Q: The target is a DUF2158 domain-containing protein from Gammaproteobacteria: MSQSFAAGDIVQLKSGGEPMTVEEINGNEVTCVWSESKKLQRQVFVAATLKPYQRPAMGVRVTRA

The starting antibody Fv, numbered sequentially along each chain, is: VH: QVQLVQSGAEVKKPGSSVKVSCKASGGSISLGPVSWVRQAPGQGLEWMGWIYTLIRLANYAQKFQGRVIITADESSNTAYMELNSLKSEDTAVYYCAKEPVRSRGSSPPSLRHVLAIWGQGTMVTVSS VL: DIVLTQTPLSLPVSLGDQASISCRSSQSYVHSNGNTYTHWYLQKPGQSPKLLIYKVSNRVSGVPDRFSGSGSGTDFTLKISRVEAEDLGVYFCSQSTLNLIYTFGAGTKLELK

Co-folded model of the target and the binder:
Amino acid sequence: MSQSFAAGDIVQLKSGGEPMTVEEINGNEVTCVWSESKKLQRQVFVAATLKPYQRPAMGVRVTRA
Amino acid sequence: QVQLVQSGAEVKKPGSSVKVSCKASGGSISLGPVSWVRQAPGQGLEWMGWIYTLIRLANYAQKFQGRVIITADESSNTAYMELNSLKSEDTAVYYCAKEPVRSRGSSPPSLRHVLAIWGQGTMVTVSS
Amino acid sequence: DIVLTQTPLSLPVSLGDQASISCRSSQSYVHSNGNTYTHWYLQKPGQSPKLLIYKVSNRVSGVPDRFSGSGSGTDFTLKISRVEAEDLGVYFCSQSTLNLIYTFGAGTKLELK
Repeated sequence: MSQSFAAGDIVQLKSGGEPMTVEEINGNEVTCVWSESKKLQRQVFVAATLKPYQRPAMGVRVTRA
Repeated sequence: QVQLVQSGAEVKKPGSSVKVSCKASGGSISLGPVSWVRQAPGQGLEWMGWIYTLIRLANYAQKFQGRVIITADESSNTAYMELNSLKSEDTAVYYCAKEPVRSRGSSPPSLRHVLAIWGQGTMVTVSS
Repeated sequence: DIVLTQTPLSLPVSLGDQASISCRSSQSYVHSNGNTYTHWYLQKPGQSPKLLIYKVSNRVSGVPDRFSGSGSGTDFTLKISRVEAEDLGVYFCSQSTLNLIYTFGAGTKLELK
């Protein structure tokens, strides 16, 4: 695959899901990290299962502080 | 490979604070957590906490919670450990250390869950 | 909390001897992925710790094959088949968690008789 990710990229599973940060790339294996309840999560994914993170459309909503 | 160089030795009075720096070269301080470990003279190694700048997360050992602040400055590629309310038992060599993380290439797989890269250490002496 | 107990605390040897250092953890820790994160370091006077063995038995590149690690459950061992002068110093065992919390043994000083 010619698609490449880089350390620091924000990605998600192509099936959807929460944002993750790319830590390391080794061939087609992409190590992602994120925080869940203030705990480090780290997992390896096949690059083909990932896409750049796209925030869900929010329309004209007001976010409460 | 990433190398870590720390600030020089410090002599402090009880009740004061110290801030030790840890500058990375050959790689980004942001890739993987930066841990701080101390060693009192003639004693073992004691993990204090880490900062993982890439995901804006820190984790502190319970013993140091409330007294230690670990930070990093990405623009200078430097991590810091500040220890407040110093006592004589805080006399130790303070190390920064990291698990190795590669950002690119076909090099051997990174070592996970182990501190493989260490700074040279910073002696902090607390005496009246 | 995990406590690591090393024995012996001091190990006098002659060059060419075999050496064996024990590390016992207060509880068994095997990650759900099947790995045990027990490691060994050597610290020479005035130097930072240097990683020798990771995940029980894996030598870091460049570490001589006279070093071997073994163990499971709560009991782990570092062996040096023929001690050389460059092997002298303090050996630490360590365990790590997946949330990168590190615990260290008190150390074993390998020294000449």

A: Every structure and change in binding described here is predicted rather than measured.

Q: Is heavy Y52L good or bad for binding?

A: Very bad, by prediction. In CDR-H2, heavy Y52 hydrogen-bonds to target E23 and rests against target V33 and L40. Leucine has neither hydroxyl nor ring, which may be why the mutant has no reliable binding pose. The starting design remains the current lead.

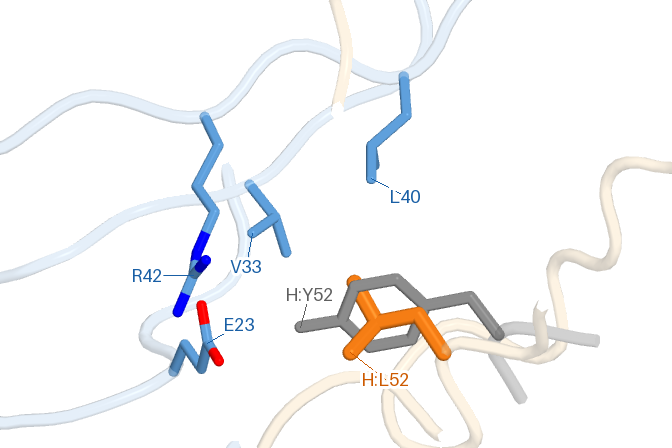
Heavy Y52L, with the old side chain gray, the new one orange, and target E23, V33, L40 and R42 blue. Only one of the repeated predictions is pictured each time, with dashes for its possible hydrogen bonds; only those that persist from model to model count as bonds in the text.

Q: How should heavy P33L rank against the current lead?

A: About level in predicted binding. The CDR-H1 proline only grazes target R42. Leucine reaches target L40, and heavy R112 picks up target T31, but the added contact brings no clear benefit and the swap is not kept.

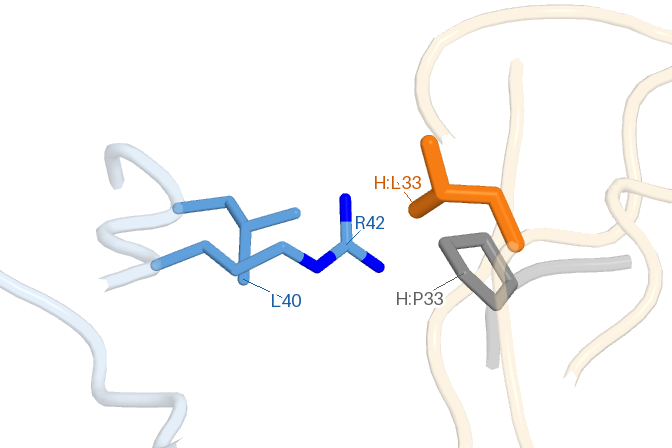
Heavy P33L beside target L40 and R42.

Q: Does heavy R102M weaken or strengthen the grip?

A: Neither; the modelled grip is essentially unchanged. This CDR-H3 position hydrogen-bonds to target E24 through its backbone, which methionine preserves. New packing against target E24, and between heavy R112 and target T31, may offset what goes: heavy L31 leaves target A7, and heavy I55 leaves target W34. Arginine stays.

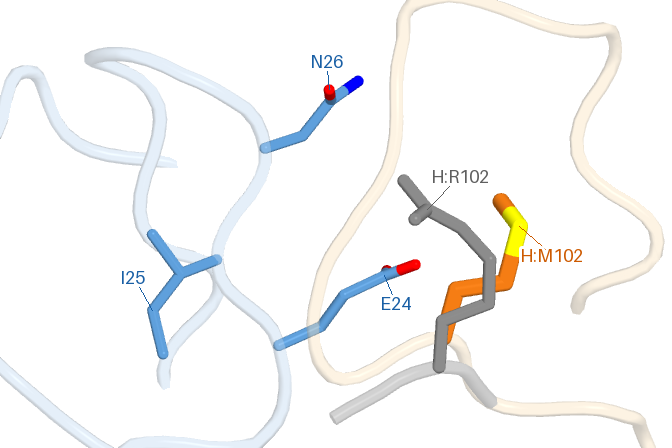
Heavy R102M with target E24, I25 and N26.

Q: Would dropping heavy Y52K mean missing a better binder?

A: No, drop it; predicted binding declines sharply. Lysine could in principle pair with target E23, yet no convincing pose emerges. A flexible, charged chain is probably a poor substitute for a ring against target V33 and L40.

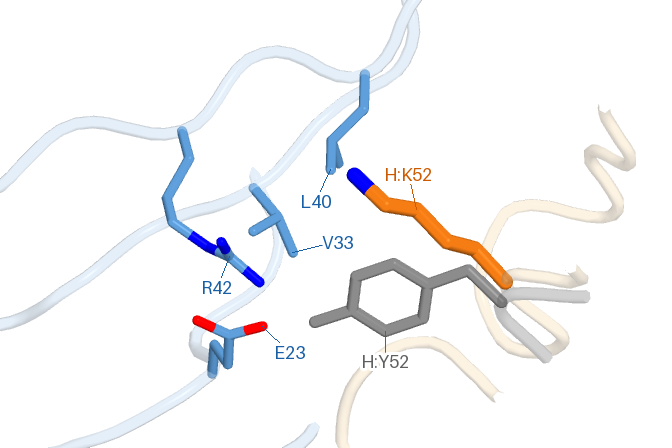
Heavy Y52K laid onto the earlier pose, with target E23, V33, L40 and R42.

Q: How does heavy I55L alter the interaction?

A: It leaves the computed interaction about the same. Both side chains at this CDR-H2 position lie against target V33 and W34, consistent with their similar size and hydrophobicity. The current lead keeps isoleucine.

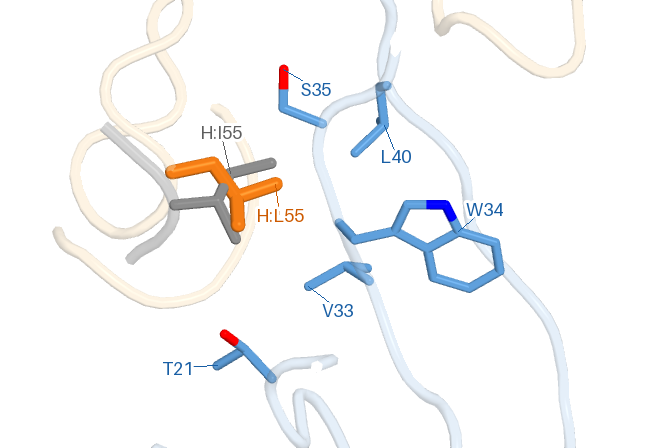
Heavy I55L among target T21, V33, W34, S35 and L40.

Q: Does the light N99P mutant outperform the current lead?

A: No, it is predicted to underperform. Light N99, in CDR-L3, hydrogen-bonds to the backbone of target L40. Proline has no polar side chain and restricts loop shape; either could explain why the mutant cannot be placed confidently.

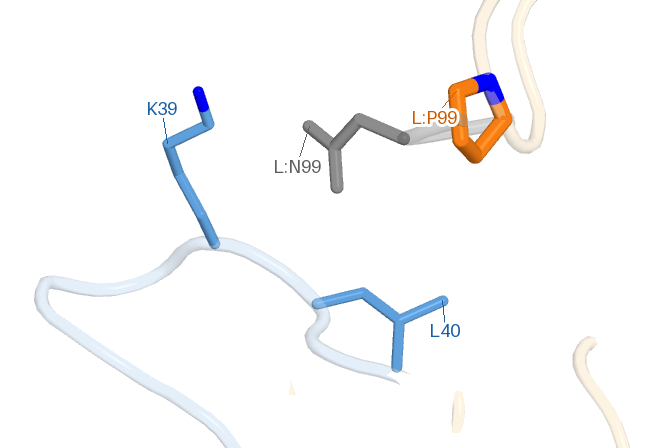
Light N99P near target K39 and L40.

Q: Good or bad for binding: heavy I55Q?

A: Bad, with a large predicted loss and no dependable pose. Glutamine brings a polar amide where isoleucine meets target V33 and W34, and burying it without a hydrogen-bond partner would probably be costly.

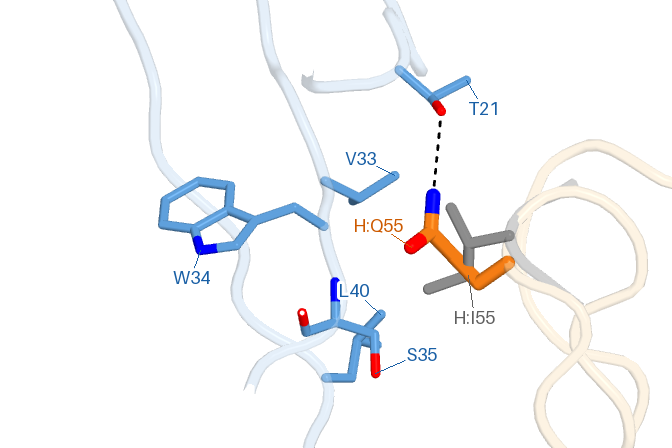
Heavy I55Q among target T21, V33, W34, S35 and L40.

Q: Where does heavy H113Y rank?

A: Above the current lead in predicted binding, so it is carried forward. Histidine at this CDR-H3 position hardly reaches target R42, whereas tyrosine packs against it. The larger ring plausibly offers a better surface for arginine's long chain and flat charged end.

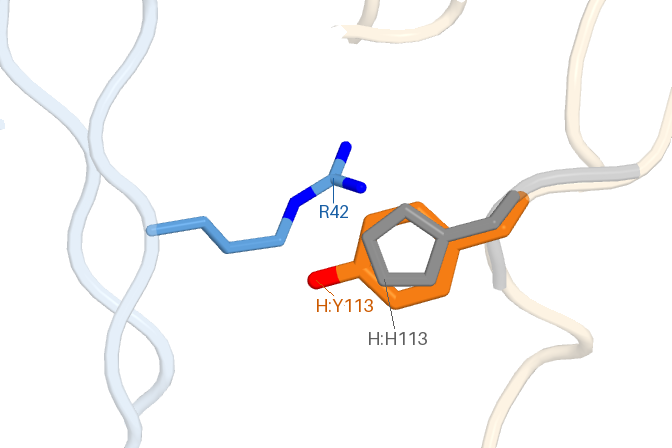
Heavy H113Y beside target R42.

Q: On that background, does heavy I55F strengthen or weaken the grip?

A: It greatly weakens the expected grip, leaving no trustworthy pose. Phenylalanine is hydrophobic, like the tolerated leucine, so its bulk or rigid shape may be what fits poorly beside target V33 and W34.

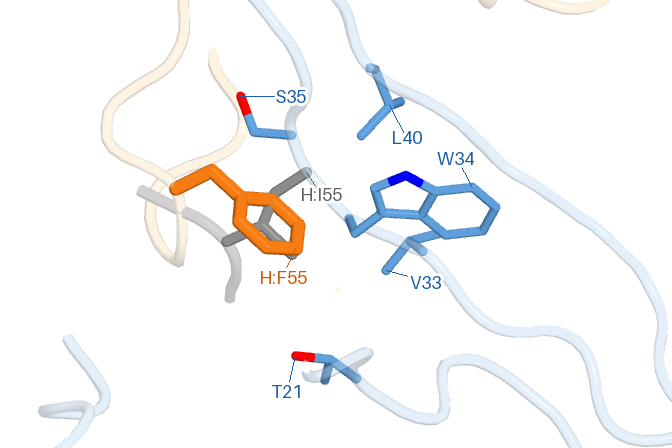
Heavy I55F among target T21, V33, W34, S35 and L40.

Q: If I leave out heavy L57Y, do I miss a better binder?

A: No, computed binding falls steeply. In the current lead, this CDR-H2 leucine nestles against target K38, K39 and L40. Tyrosine may be too large there, though without a credible pose that remains an inference.

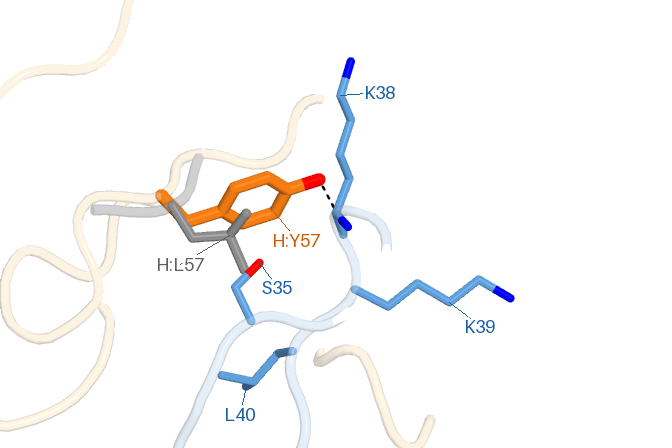
Heavy L57Y with target S35, K38, K39 and L40.

Q: What does heavy R104Y do to the interaction?

A: Its predicted strength hardly changes. In CDR-H3, tyrosine settles against target I25, which arginine only brushes. Heavy R102 gains packing with target E24 and N26, while heavy V101 loses target E23. These changes may cancel out, and the swap is left behind.

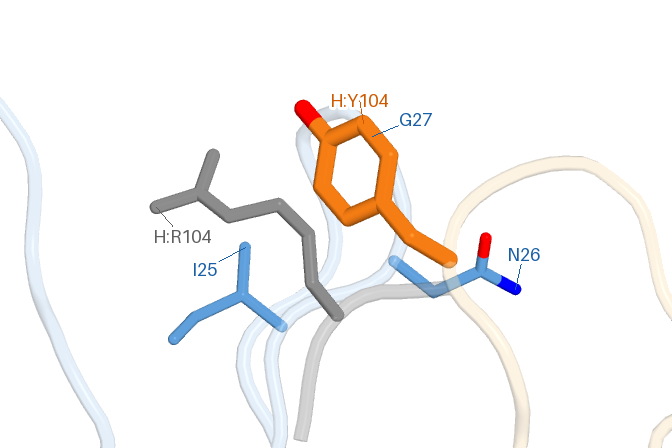
Heavy R104Y with target I25, N26 and G27, the old binder laid onto the new pose.

Q: Is it correct that heavy Y52S outperforms the current lead?

A: No, it is expected to bind worse. Serine keeps contact with target L40 but loses V33 and the hydrogen bond to E23, probably because it is too short. The pose shifts: heavy P33 and W50 meet target R42, and heavy L54 meets target E23, while heavy L31, L57 and V101 lose target A7, K38 and E23, respectively.

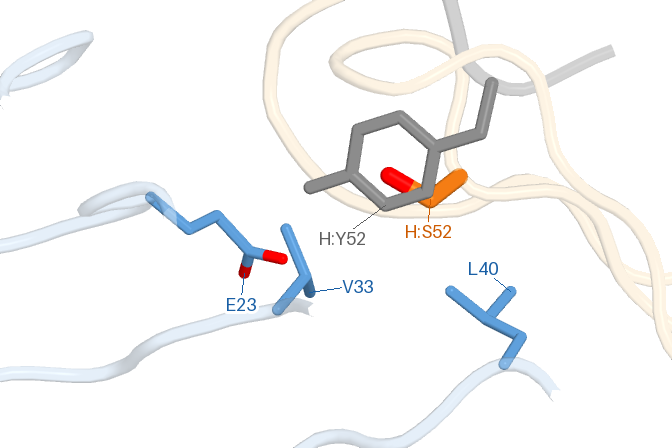
Heavy Y52S with target E23, V33 and L40.

Q: Is heavy S103G good or bad for binding?

A: Good, by prediction, and it joins heavy H113Y in the current lead. Serine only skims target A7 and I25. With glycine, the CDR-H3 backbone hydrogen-bonds to target E24 and to the backbone of target I25. Glycine's wider range of backbone angles probably lets the loop fit along this strand.

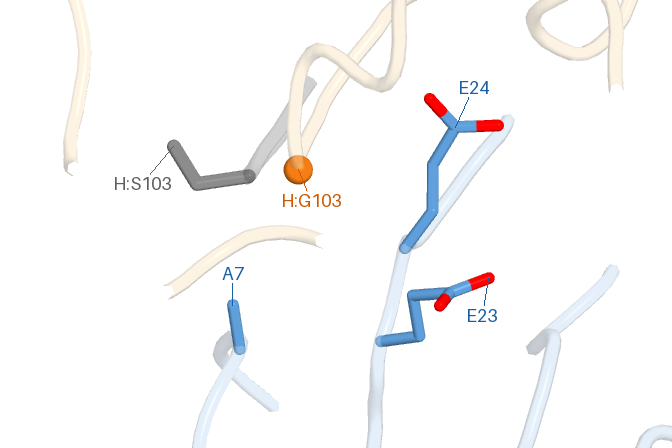
Heavy S103G near target A7, E23 and E24.

Q: With both swaps in place, how does heavy Y52L rank?

A: Far below the current lead in modelled binding, again without a reliable pose. The CDR-H3 gains apparently cannot replace tyrosine's hold on target E23, V33 and L40.

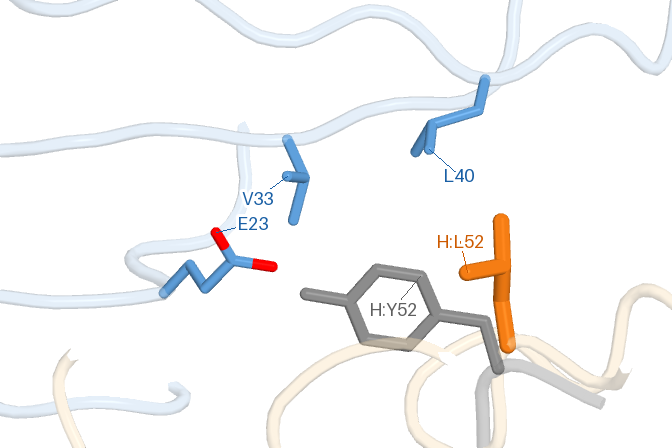
Heavy Y52L laid onto the earlier pose, with target E23, V33 and L40.

Q: Does light L98Q tighten or loosen the grip?

A: It loosens the predicted grip. This CDR-L3 leucine makes marginal contact with target L40, and glutamine makes no lasting contact. Heavy R102 gains packing against target E24, but heavy S110 loses its backbone hydrogen bond to that residue, and heavy R112 its packing against target R42. The effect may be indirect; the local contacts hardly explain it.

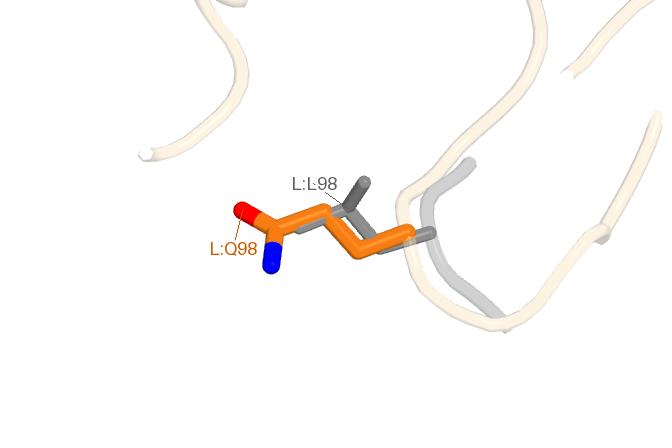
Light L98Q, with no target residue close enough to draw.

Q: Would omitting heavy I55S mean missing a better binder?

A: No, expected binding declines. The antibody adopts a different pose, where serine touches target I10 and hydrogen-bonds to target T21. That apparently fails to make up for isoleucine's packing against target V33 and W34.

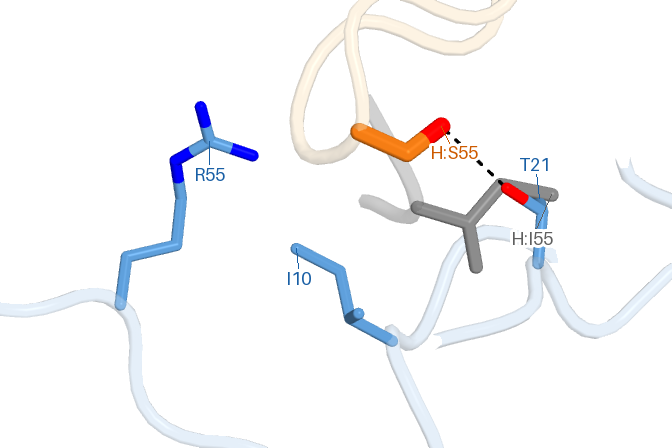
Heavy I55S with target I10, T21 and R55, the old binder laid onto the new pose.

Q: Which design is best overall?

A: The one carrying heavy S103G and H113Y. It is predicted to bind far better than the start, with moderate confidence in its modelled interface: VH: QVQLVQSGAEVKKPGSSVKVSCKASGGSISLGPVSWVRQAPGQGLEWMGWIYTLIRLANYAQKFQGRVIITADESSNTAYMELNSLKSEDTAVYYCAKEPVRGRGSSPPSLRYVLAIWGQGTMVTVSS VL: DIVLTQTPLSLPVSLGDQASISCRSSQSYVHSNGNTYTHWYLQKPGQSPKLLIYKVSNRVSGVPDRFSGSGSGTDFTLKISRVEAEDLGVYFCSQSTLNLIYTFGAGTKLELK

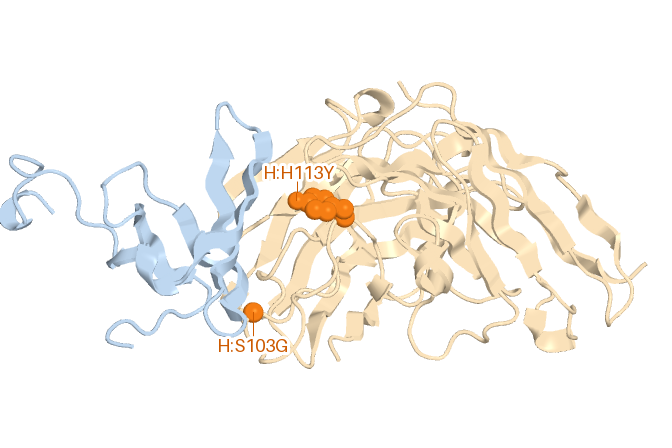
The whole final complex, target pale blue and binder pale orange, with heavy S103G and H113Y as orange spheres.

Q: What does this target want from a binder?

A: The predictions favor a close hydrophobic fit around target V33, W34 and L40. That means tyrosine at heavy 52, which also bonds to target E23, isoleucine or leucine at heavy 55, and leucine at heavy 57. They also favor keeping light L98, and light N99 for its bond to the target backbone.

In CDR-H3, they favor glycine at heavy 103 for backbone bonding along target E24 and I25, and tyrosine at heavy 113 against target R42. The modelled interface also pairs heavy R112 with target E23 and E24, and heavy E99 with target R42, though no swap tests those salt bridges.

They argue against leucine, lysine or serine at heavy 52, polar or aromatic residues at heavy 55, tyrosine at heavy 57, glutamine at light 98 and proline at light 99. Extra packing at heavy 33, 102 or 104 brings no clear predicted gain.